The starting design is a nanobody modelled against 6,7-dimethyl-8-ribityllumazine synthase from a Micrarchaeota archaeon, where it lies across a helix and the neighbouring strand and loops. All structures and binding outcomes described here are computed, and none has been measured. Residues are numbered sequentially along each chain, without an antibody numbering scheme.

Target sequence: MSLGIVVASFNEDIAVEMAKTAKETAEESGAIISEVIEVPGAFDVPLAVKKLLLNKKIDAVATLGAIIKGETAHDELIAKSTANKLSELSLEFNKPVTLGIIGPDADEDAADERKEEYAERAVNAAISLAKKLRR

Starting nanobody sequence: DVQLVESGGGLVQPGGSLRLSCAASGDISRNTLMGWYRQAPGKQRELVATILGEVGRLYADSVKGRFTISRDNAKNTVYLQMNSLRPEDTAVYYCNAEPLVTSDGPDQYWGQGTLVTVSS

Modelled complex:
């Protein structure tokens, strides 16, 4: 089971900690992380996801990051556009793409509290869906 | 295999600056967290700073605003600029590499360490 990961580094320390949690979660589940792409922000995530989905060896993609309330003028628009594009890419490539991007309604403290849960949930969901869909 | 070689340690007065370098050899991908840990006598090794790719950075609270981590991918080298040094920064500083991509190698790679002494 091969997993691709996209890390949106808009919030530098949260993104690094989420990436470490994702590595630990994949290892505990016996999944292989075959490729990781770091992007500057949430708007850049769909292109990176598409690149990973084109790799036939990748079974699923998990996305990680945080959109902190008030850090961009268009937080809600960016979050909704990203989620919609990820759903479209998942359907187009017939591969799970999971959303581990916090926000847009989270402040910095809330994002810090949720970072491990979101990373774990996104990785576990990607693995679980990939296994179910191979049947 | 990956080998990490630190340099730039030494003796410096409080308030001074040092720049540590870590040259990496072997096949290190951009998907590798690279950074610095330190260990003072009688204490456990602690994270100082780490960098993912070109953007993601994490610092220990005790060094925020004083230390800056950077990475030169062309030279395969990571730097730690240490400013406003204090006696409590005295430690052996270890370069560390932690790949995010699954491999047959170790979970983490460590350098041999470089001593930083901050003293009058």
């Amino acid at each position: 089971m091969s997993l691709g990961i996209v890390v949106a580094s808009f919030n530098e320390d949260i993104a690094v900690e989420m990436a470490k949690t994702a590595k630990e979660t994949a290892e505990e589940s016996g999944a292989i992380i075959s490729e990781v792409i770091e992007v500057p922000g949430a708007f850049d995530v769909p292109l990176a996801v598409k690149k990973l989905l084109l790799n036939k060896k990748i079974d699923a993609v998990a996305t990680l990051g945080a959109i902190i309330k008030g850090e961009t003028a268009h937080d809600e628009l960016i979050a909704k556009s990203t989620a919609n594009k990820l759903s479209e890419l998942s359907l187009e490539f017939n591969k799970p793409v999971t959303l581990g991007i916090i926000g847009p309604d989270a402040d910095e403290d809330a994002a810090d509290e949720r970072k491990e849960e979101y990373a774990e949930r996104a990785v576990n969901a990607a693995i679980s869906l990939a296994k179910k869909l191979r049947r | 295999d990956v080998q990490l070689v630190e340099s730039g340690g030494g003796l410096v007065q409080p308030g001074g600056s040092l720049r540590l370098s870590c040259a990496a050899s072997g096949d290190i991908s951009r998907n590798t967290l690279m950074g610095w840990y330190r260990q003072a006598p009688g204490k456990q090794r602690e994270l100082v700073a780490t960098i993912l790719g070109e953007v993601g950075r994490l610092y220990a609270d005790s060094v925020k605003g004083r230390f800056t981590i950077s990475r030169d991918n062309a030279k395969n080298t990571v730097y730690l600029q240490m400013n406003s040094l204090r006696p409590e920064d005295t430690a052996v500083y270890y370069c560390n590499a932690e790949p995010l991509v699954t491999s047959d190698g170790p979970d983490q790679y460590w350098g041999q360490g470089t001593l930083v002494t901050v003293s009058s």

In CDR1, N31 hydrogen-bonds to the backbone of target V36, and L33 rests against target K20. CDR2 makes backbone hydrogen bonds to target E38 and D13, and its L58 lies along the helix. In CDR3, E98 forms salt bridges with target K20 and K23, L100 sits between helix and strand, and T102 pairs with the backbone of target I33.

The first design carries L58F in CDR2 and scores below the starting design. Phenylalanine touches the same helix residues as leucine, target D13, V16 and E17, so the larger ring gains no new partner. A branched aliphatic side chain may fit this partly charged surface better, although the contacts alone do not explain the drop.

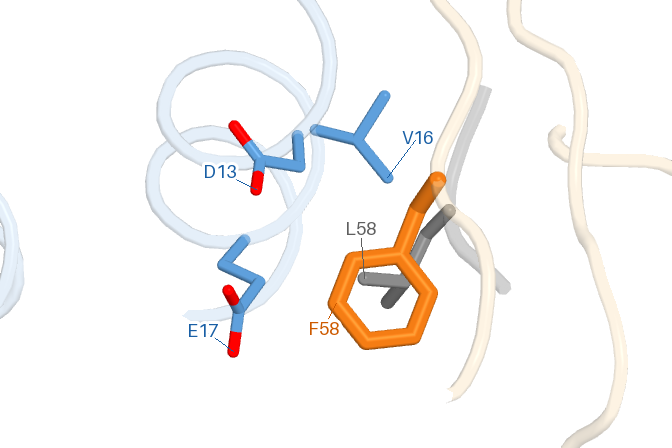
L58F beside target D13, V16 and E17, with the old side chain in gray, the new one in orange and target residues in blue. These views use one predicted model apiece and draw its polar contacts as dashes; the text follows the consensus of the predictions, so the two can differ.

G56R in CDR2, together with L100V in CDR3, is expected to give a much weaker binder. The model cannot place this design reliably, so its new contacts are unknown. In the starting design, G56 bonds to target E38 through its backbone and L100 touches target A19, K23 and V36. Arginine may crowd the CDR2 loop, or valine may fit the space between helix and strand poorly.

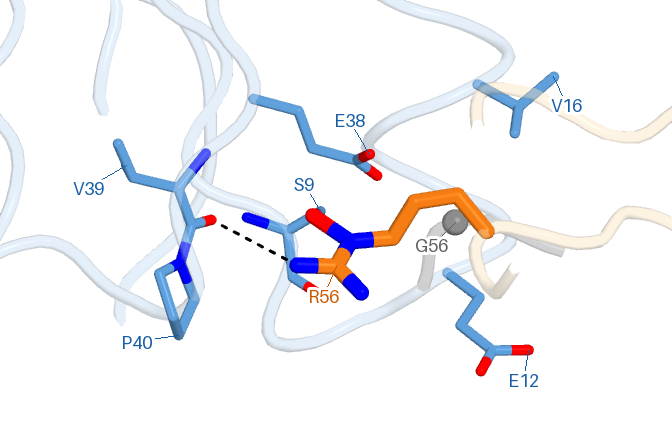
G56R with target S9, E12, V16, E38, V39 and P40.

Combining L33V in CDR1 with E98Y in CDR3 gives a design that scores below the start. Valine keeps the contact with target K20. Tyrosine lies against target K20 and K23 but, being neutral, cannot replace the salt bridges that glutamate made with them. Binder L100 and D107 also lose interactions with target K23. The lost charge pairing is a plausible cause, though the shorter side chain at position 33 may contribute.

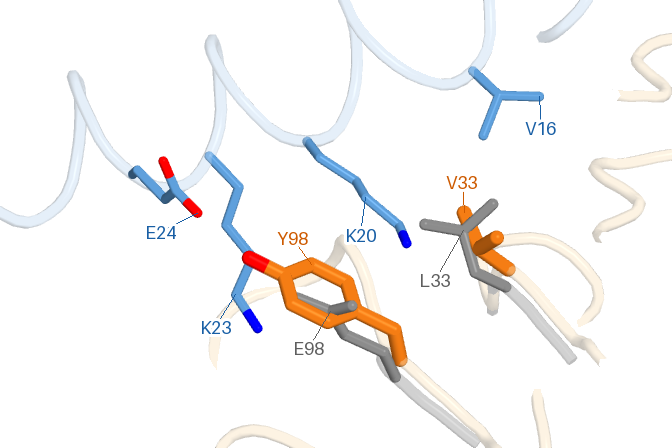
E98Y and L33V near target V16, K20, K23 and E24.

With R57F in CDR2 and T102H in CDR3, the design scores far below the start. No dependable pose emerges. Both original residues make backbone-to-backbone hydrogen bonds, R57 with target D13 and T102 with target I33, and T102 also touches target I32. A ring at either position might disturb that close approach, and R57F also removes a positive charge beside an acidic stretch of the target.

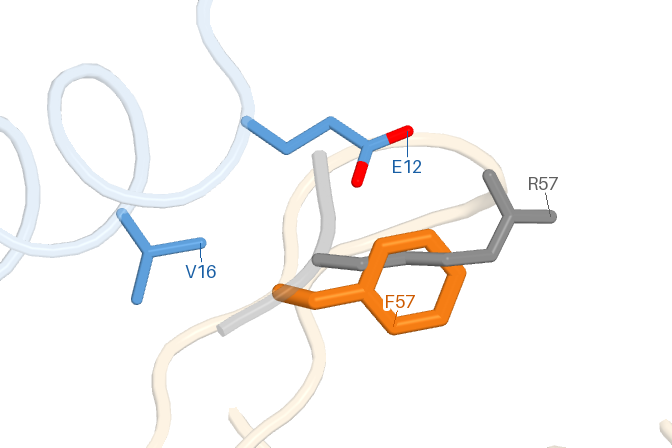
R57F next to target E12 and V16.

L33Y in CDR1 and L100F in CDR3 together yield what is expected to be a far weaker binder. The leucines they replace touch target K20 and target A19, K23 and V36, respectively. Two aromatic rings aimed at adjoining parts of the helix may be hard to accommodate, but the predicted placement is too uncertain to implicate either one.

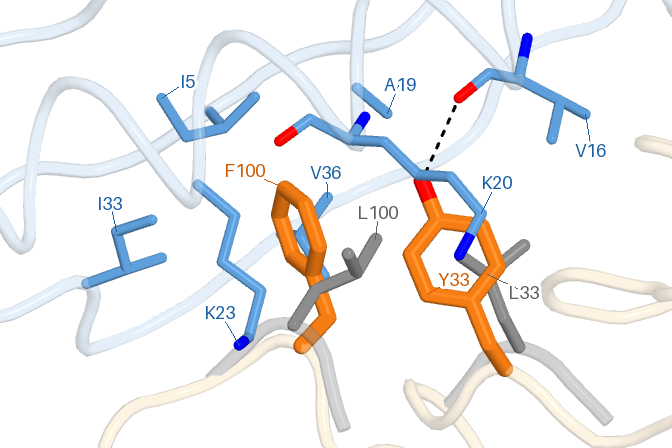
L100F and L33Y among target V16, A19, K20, K23, I33 and V36.

A design with T50L and G56Q, both in CDR2, scores below the start. Leucine makes fuller contact with target V16, which threonine only grazes. Glutamine reaches target S9, but the backbone hydrogen bond from position 56 to target E38 is gone. Glycine allows backbone angles that other residues disfavor, so replacing it may cost more than the added packing returns.

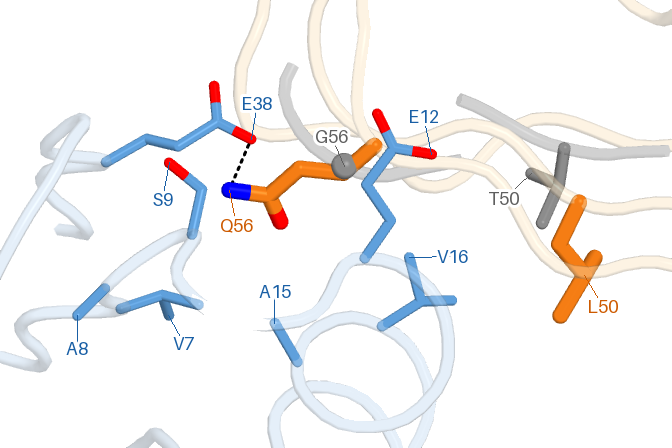
G56Q and T50L with target V7, S9, E12, A15, V16 and E38.

L33F in CDR1 with V55I in CDR2 scores above the start and becomes the best design so far. Phenylalanine extends the contact at target K20 to V16 and A19, while isoleucine lies against target V7, A15 and E38, where valine had touched S9. Binder L52 and E54 gain contacts with target V16 and E38, respectively. In exchange, G56 loses its bond to target E38 and L100 its contact with target A19. Wider coverage of nonpolar surface probably accounts for the gain, which belongs to the pair. Both mutations are carried forward.

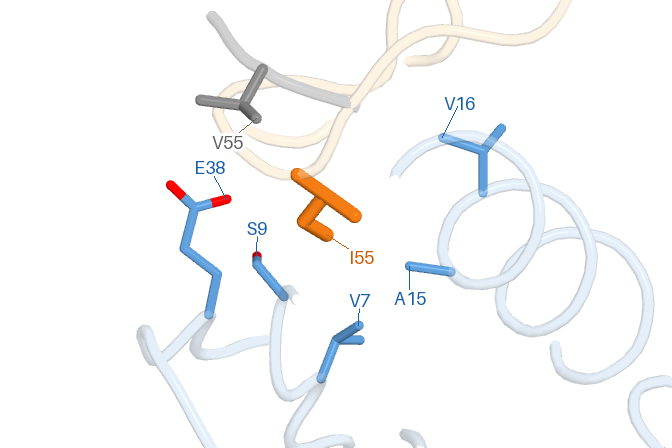
V55I near target V7, S9, A15, V16 and E38, with the old binder laid onto the new pose.

Adding G56D in CDR2 and T102I in CDR3 gives a design that scores far below the best design so far. Its position on the target is unresolved. G56 had only brushed target E12 and V16, and aspartate would bring a negative charge to this acidic area. Isoleucine lacks the threonine hydroxyl that can bond to the backbone of target I33. Either change could be responsible.

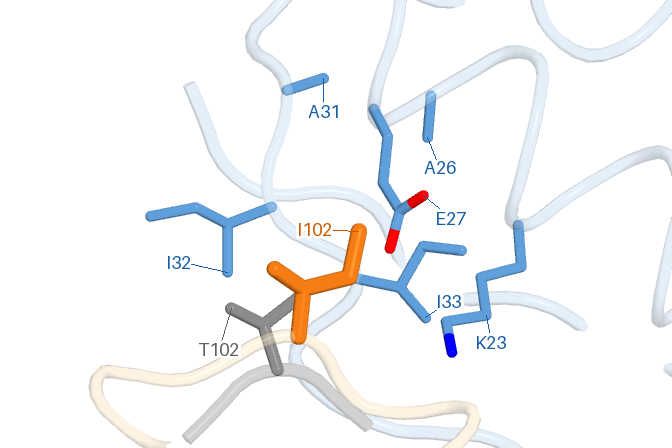
T102I surrounded by target K23, A26, E27, A31, I32 and I33.

The CDR2 pair I55V and R57G is expected to make a much weaker binder than the best design so far. Valine gives up the contacts with target V7, A15 and E38 and only skims N11. R57, which by this stage makes a salt bridge and a backbone hydrogen bond with target E12, becomes a glycine that scarcely reaches target D13. Binder E54 also stops resting against target E38. The loop appears to lose nonpolar and electrostatic anchors at once.

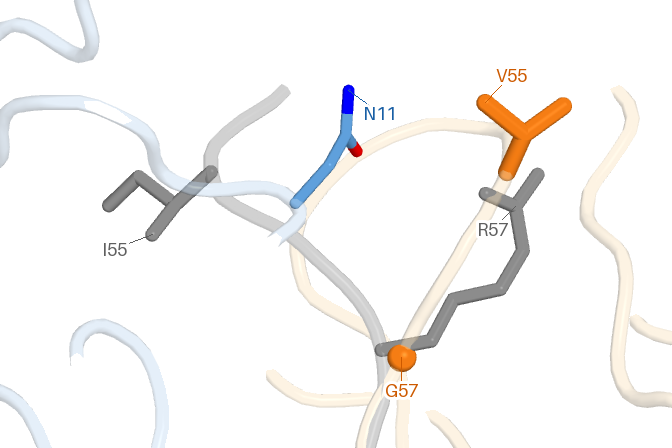
I55V and R57G with target N11, the old binder laid onto the new pose.

Introducing L52W in CDR2 and L100W in CDR3 produces a design that scores far below the best design so far. The model settles on no trustworthy arrangement. L52 had touched target V16, and L100 target K23 and V36. Tryptophan may be too bulky for one or both sites.

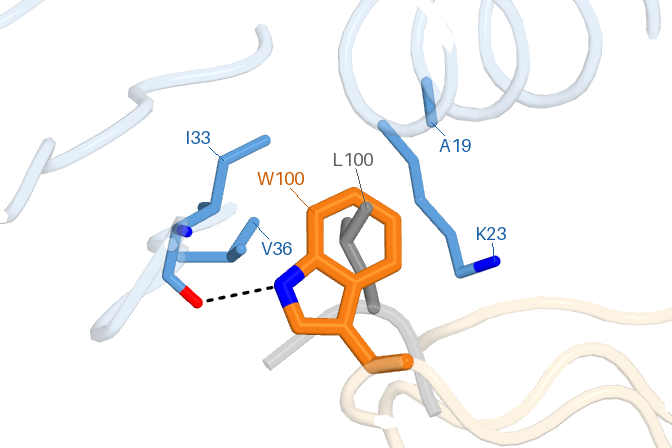
L100W against target A19, K23, I33 and V36.

G53S and I55P, both in CDR2, give a design expected to bind much more weakly than the best design so far. Serine adds a hydrogen bond to target E38 where glycine had no stable contact. Proline touches target E12 instead of V7, A15 and E38, and binder E54 loses its packing against target E38. In CDR3, L100 regains target A19 and T102 trades target I32 for K23. Removing a glycine while adding a proline, which is rigid and has no backbone NH, may distort the loop more than a new hydrogen bond can offset.

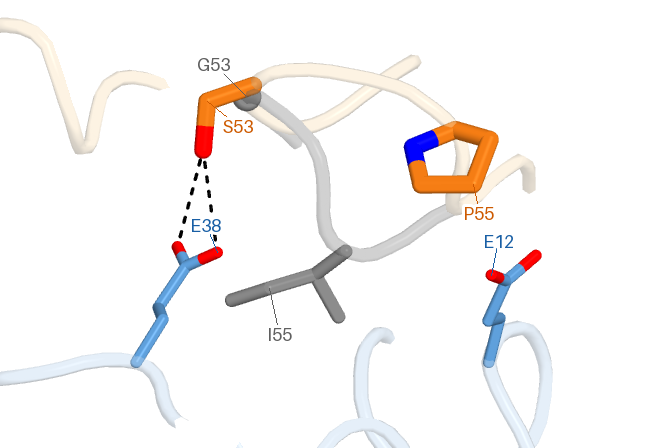
I55P and G53S near target E12 and E38, with the old binder laid onto the new pose.

On its own, L52F in CDR2 scores below the best design so far. The ring keeps the contact with target V16 and adds V7. However, binder I55 leaves target V7 and A15 for E12, and E54 no longer packs against target E38. The larger residue seems to win its extra contact by displacing its neighbours.

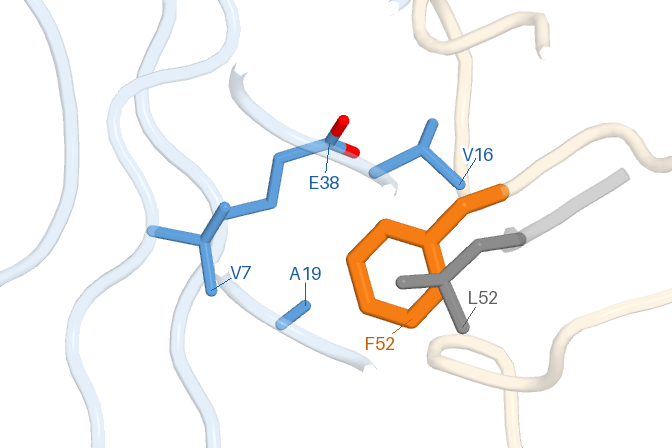
L52F beside target V7, V16, A19 and E38.

N31V in CDR1 with Q108E in CDR3 is expected to give a stronger binder, and this becomes the best design so far. Neither new residue holds a steady contact with the target, and position 31 gives up its contact with target V36. The other differences lie in CDR2: L52 reaches target V7, G56 recovers its backbone bond to target E38, and I55 moves from target V7 and A15 toward P40, while E54 loses its packing against target E38. The benefit may be indirect, through loop shape or overall charge, but the contacts do not establish a cause. Both mutations are kept.

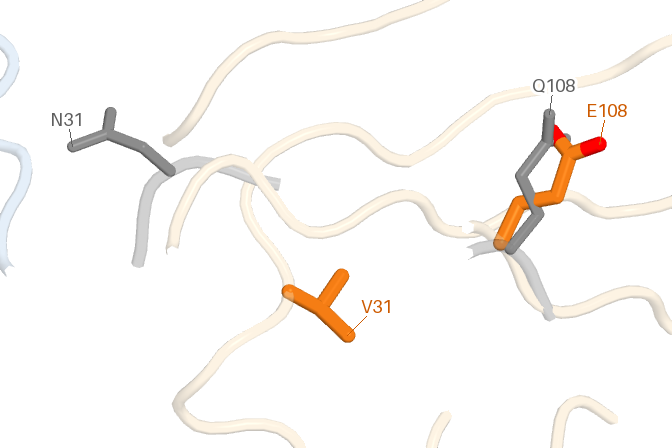
N31V and Q108E, with the old binder laid onto the new pose and no target residue close enough to be drawn.

D107S in CDR3 scores about level with the best design so far and is not carried forward. Serine keeps the backbone hydrogen bond to target K23 and removes a negative charge near target E27. Relief of that repulsion may be small, or may be balanced by weaker attraction to the lysine.

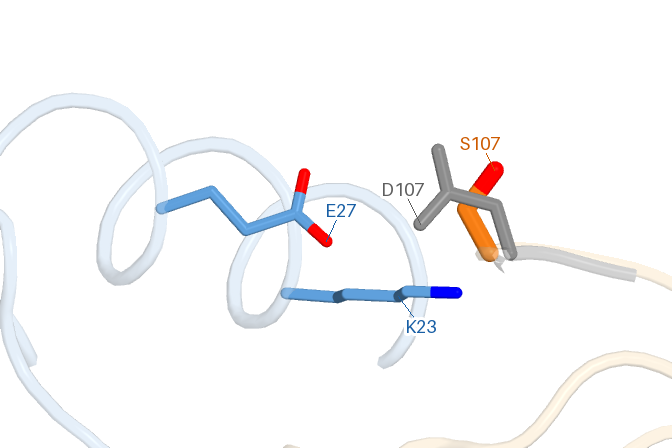
D107S near target K23 and E27.

With I55Y in CDR2 and L100Y in CDR3, the design is expected to be a weaker binder than the best design so far. Y55 keeps the backbone bond to target E38 and the contacts with E38 and P40, and exchanges S9 for V39. Y100 adds target I5, A19 and I33 to K23 and V36, and hydrogen-bonds to the backbone of A19. Binder D107 loses its backbone bond to target K23. The broader contact does not pay off, perhaps because burying a large, partly polar ring carries a cost of its own.

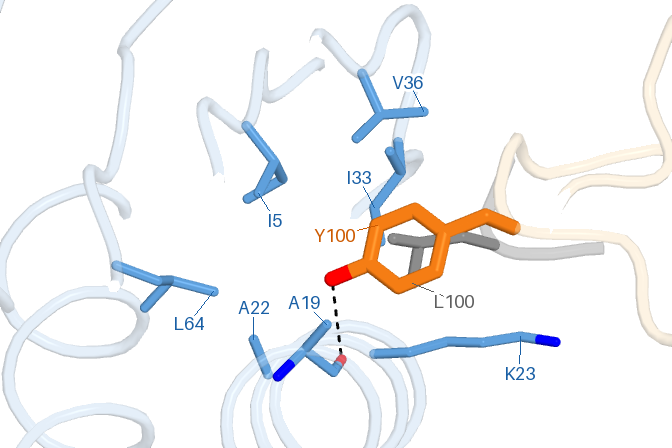
L100Y among target I5, A19, A22, K23, I33, V36 and L64.

The CDR2 mutation T50S scores far below the best design so far. Both threonine and serine make only glancing contact with target V16 and K20, so the interface does not explain a loss this large. The threonine methyl group may help support neighbouring binder residues.

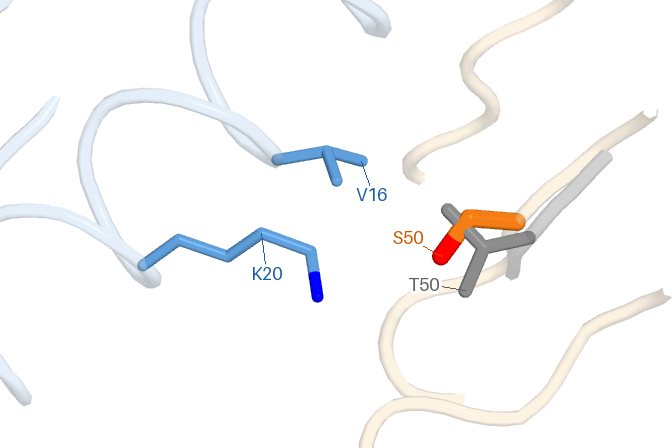
T50S with target V16 and K20.

P99L in CDR3 scores above the best design so far and takes its place. Leucine keeps the backbone hydrogen bond to target K23 and adds no contact of its own. Around it, L100 regains target A19, V101 shifts from target S34 to I33, and L52 shifts from target V7 to E38, while D107 loses its backbone bond to target K23. Releasing the proline constraint may let CDR3 settle more favorably between helix and strand.

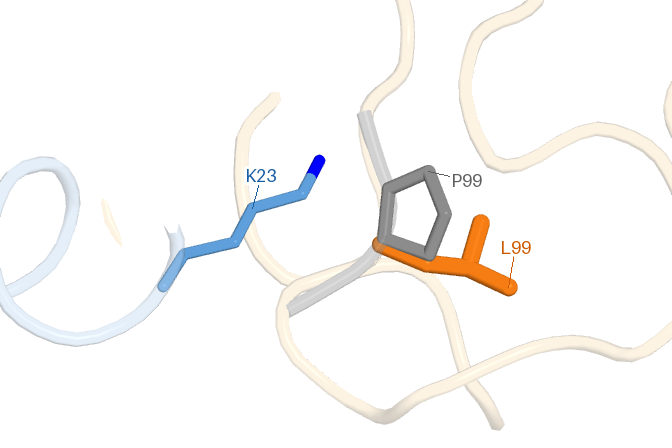
P99L beside target K23.

This design, carrying N31V, L33F, V55I, P99L and Q108E, is the best overall. It scores far above the start, and its interface is predicted with confidence.

Final nanobody sequence: DVQLVESGGGLVQPGGSLRLSCAASGDISRVTFMGWYRQAPGKQRELVATILGEIGRLYADSVKGRFTISRDNAKNTVYLQMNSLRPEDTAVYYCNAELLVTSDGPDEYWGQGTLVTVSS

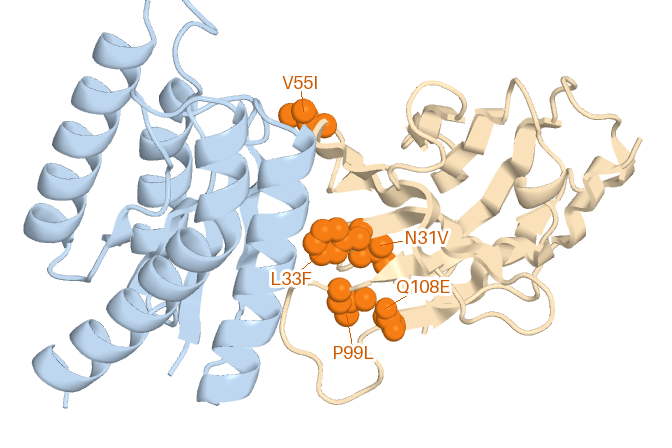
The whole final complex, with the target in pale blue, the binder in pale orange and side chains that differ from the start as orange spheres.

The predictions favor a binder that covers the nonpolar parts of the target helix and strand and pairs with the charges around them. Binder F33 covers target V16, A19 and K20, while medium-sized aliphatic residues suit positions 52, 55, 58 and 100. The charged anchors are R57, facing target E12, and E98, facing target K20 and K23. Backbone bonds run from binder residues 54 to 56 to target E38, and from T102 to target I33. Threonine is preferred at position 50 and leucine over proline at 99, while 107 tolerates serine.

Single mutations argue against phenylalanine at binder position 52 or 58 and serine at 50. Paired mutations argue, less firmly, against replacing G53, G56, R57, E98 or T102, against proline at 55, and against either valine or an aromatic ring at 100. For this target, the predictions favor side chains that fit without unsettling the loops over those that simply touch more surface.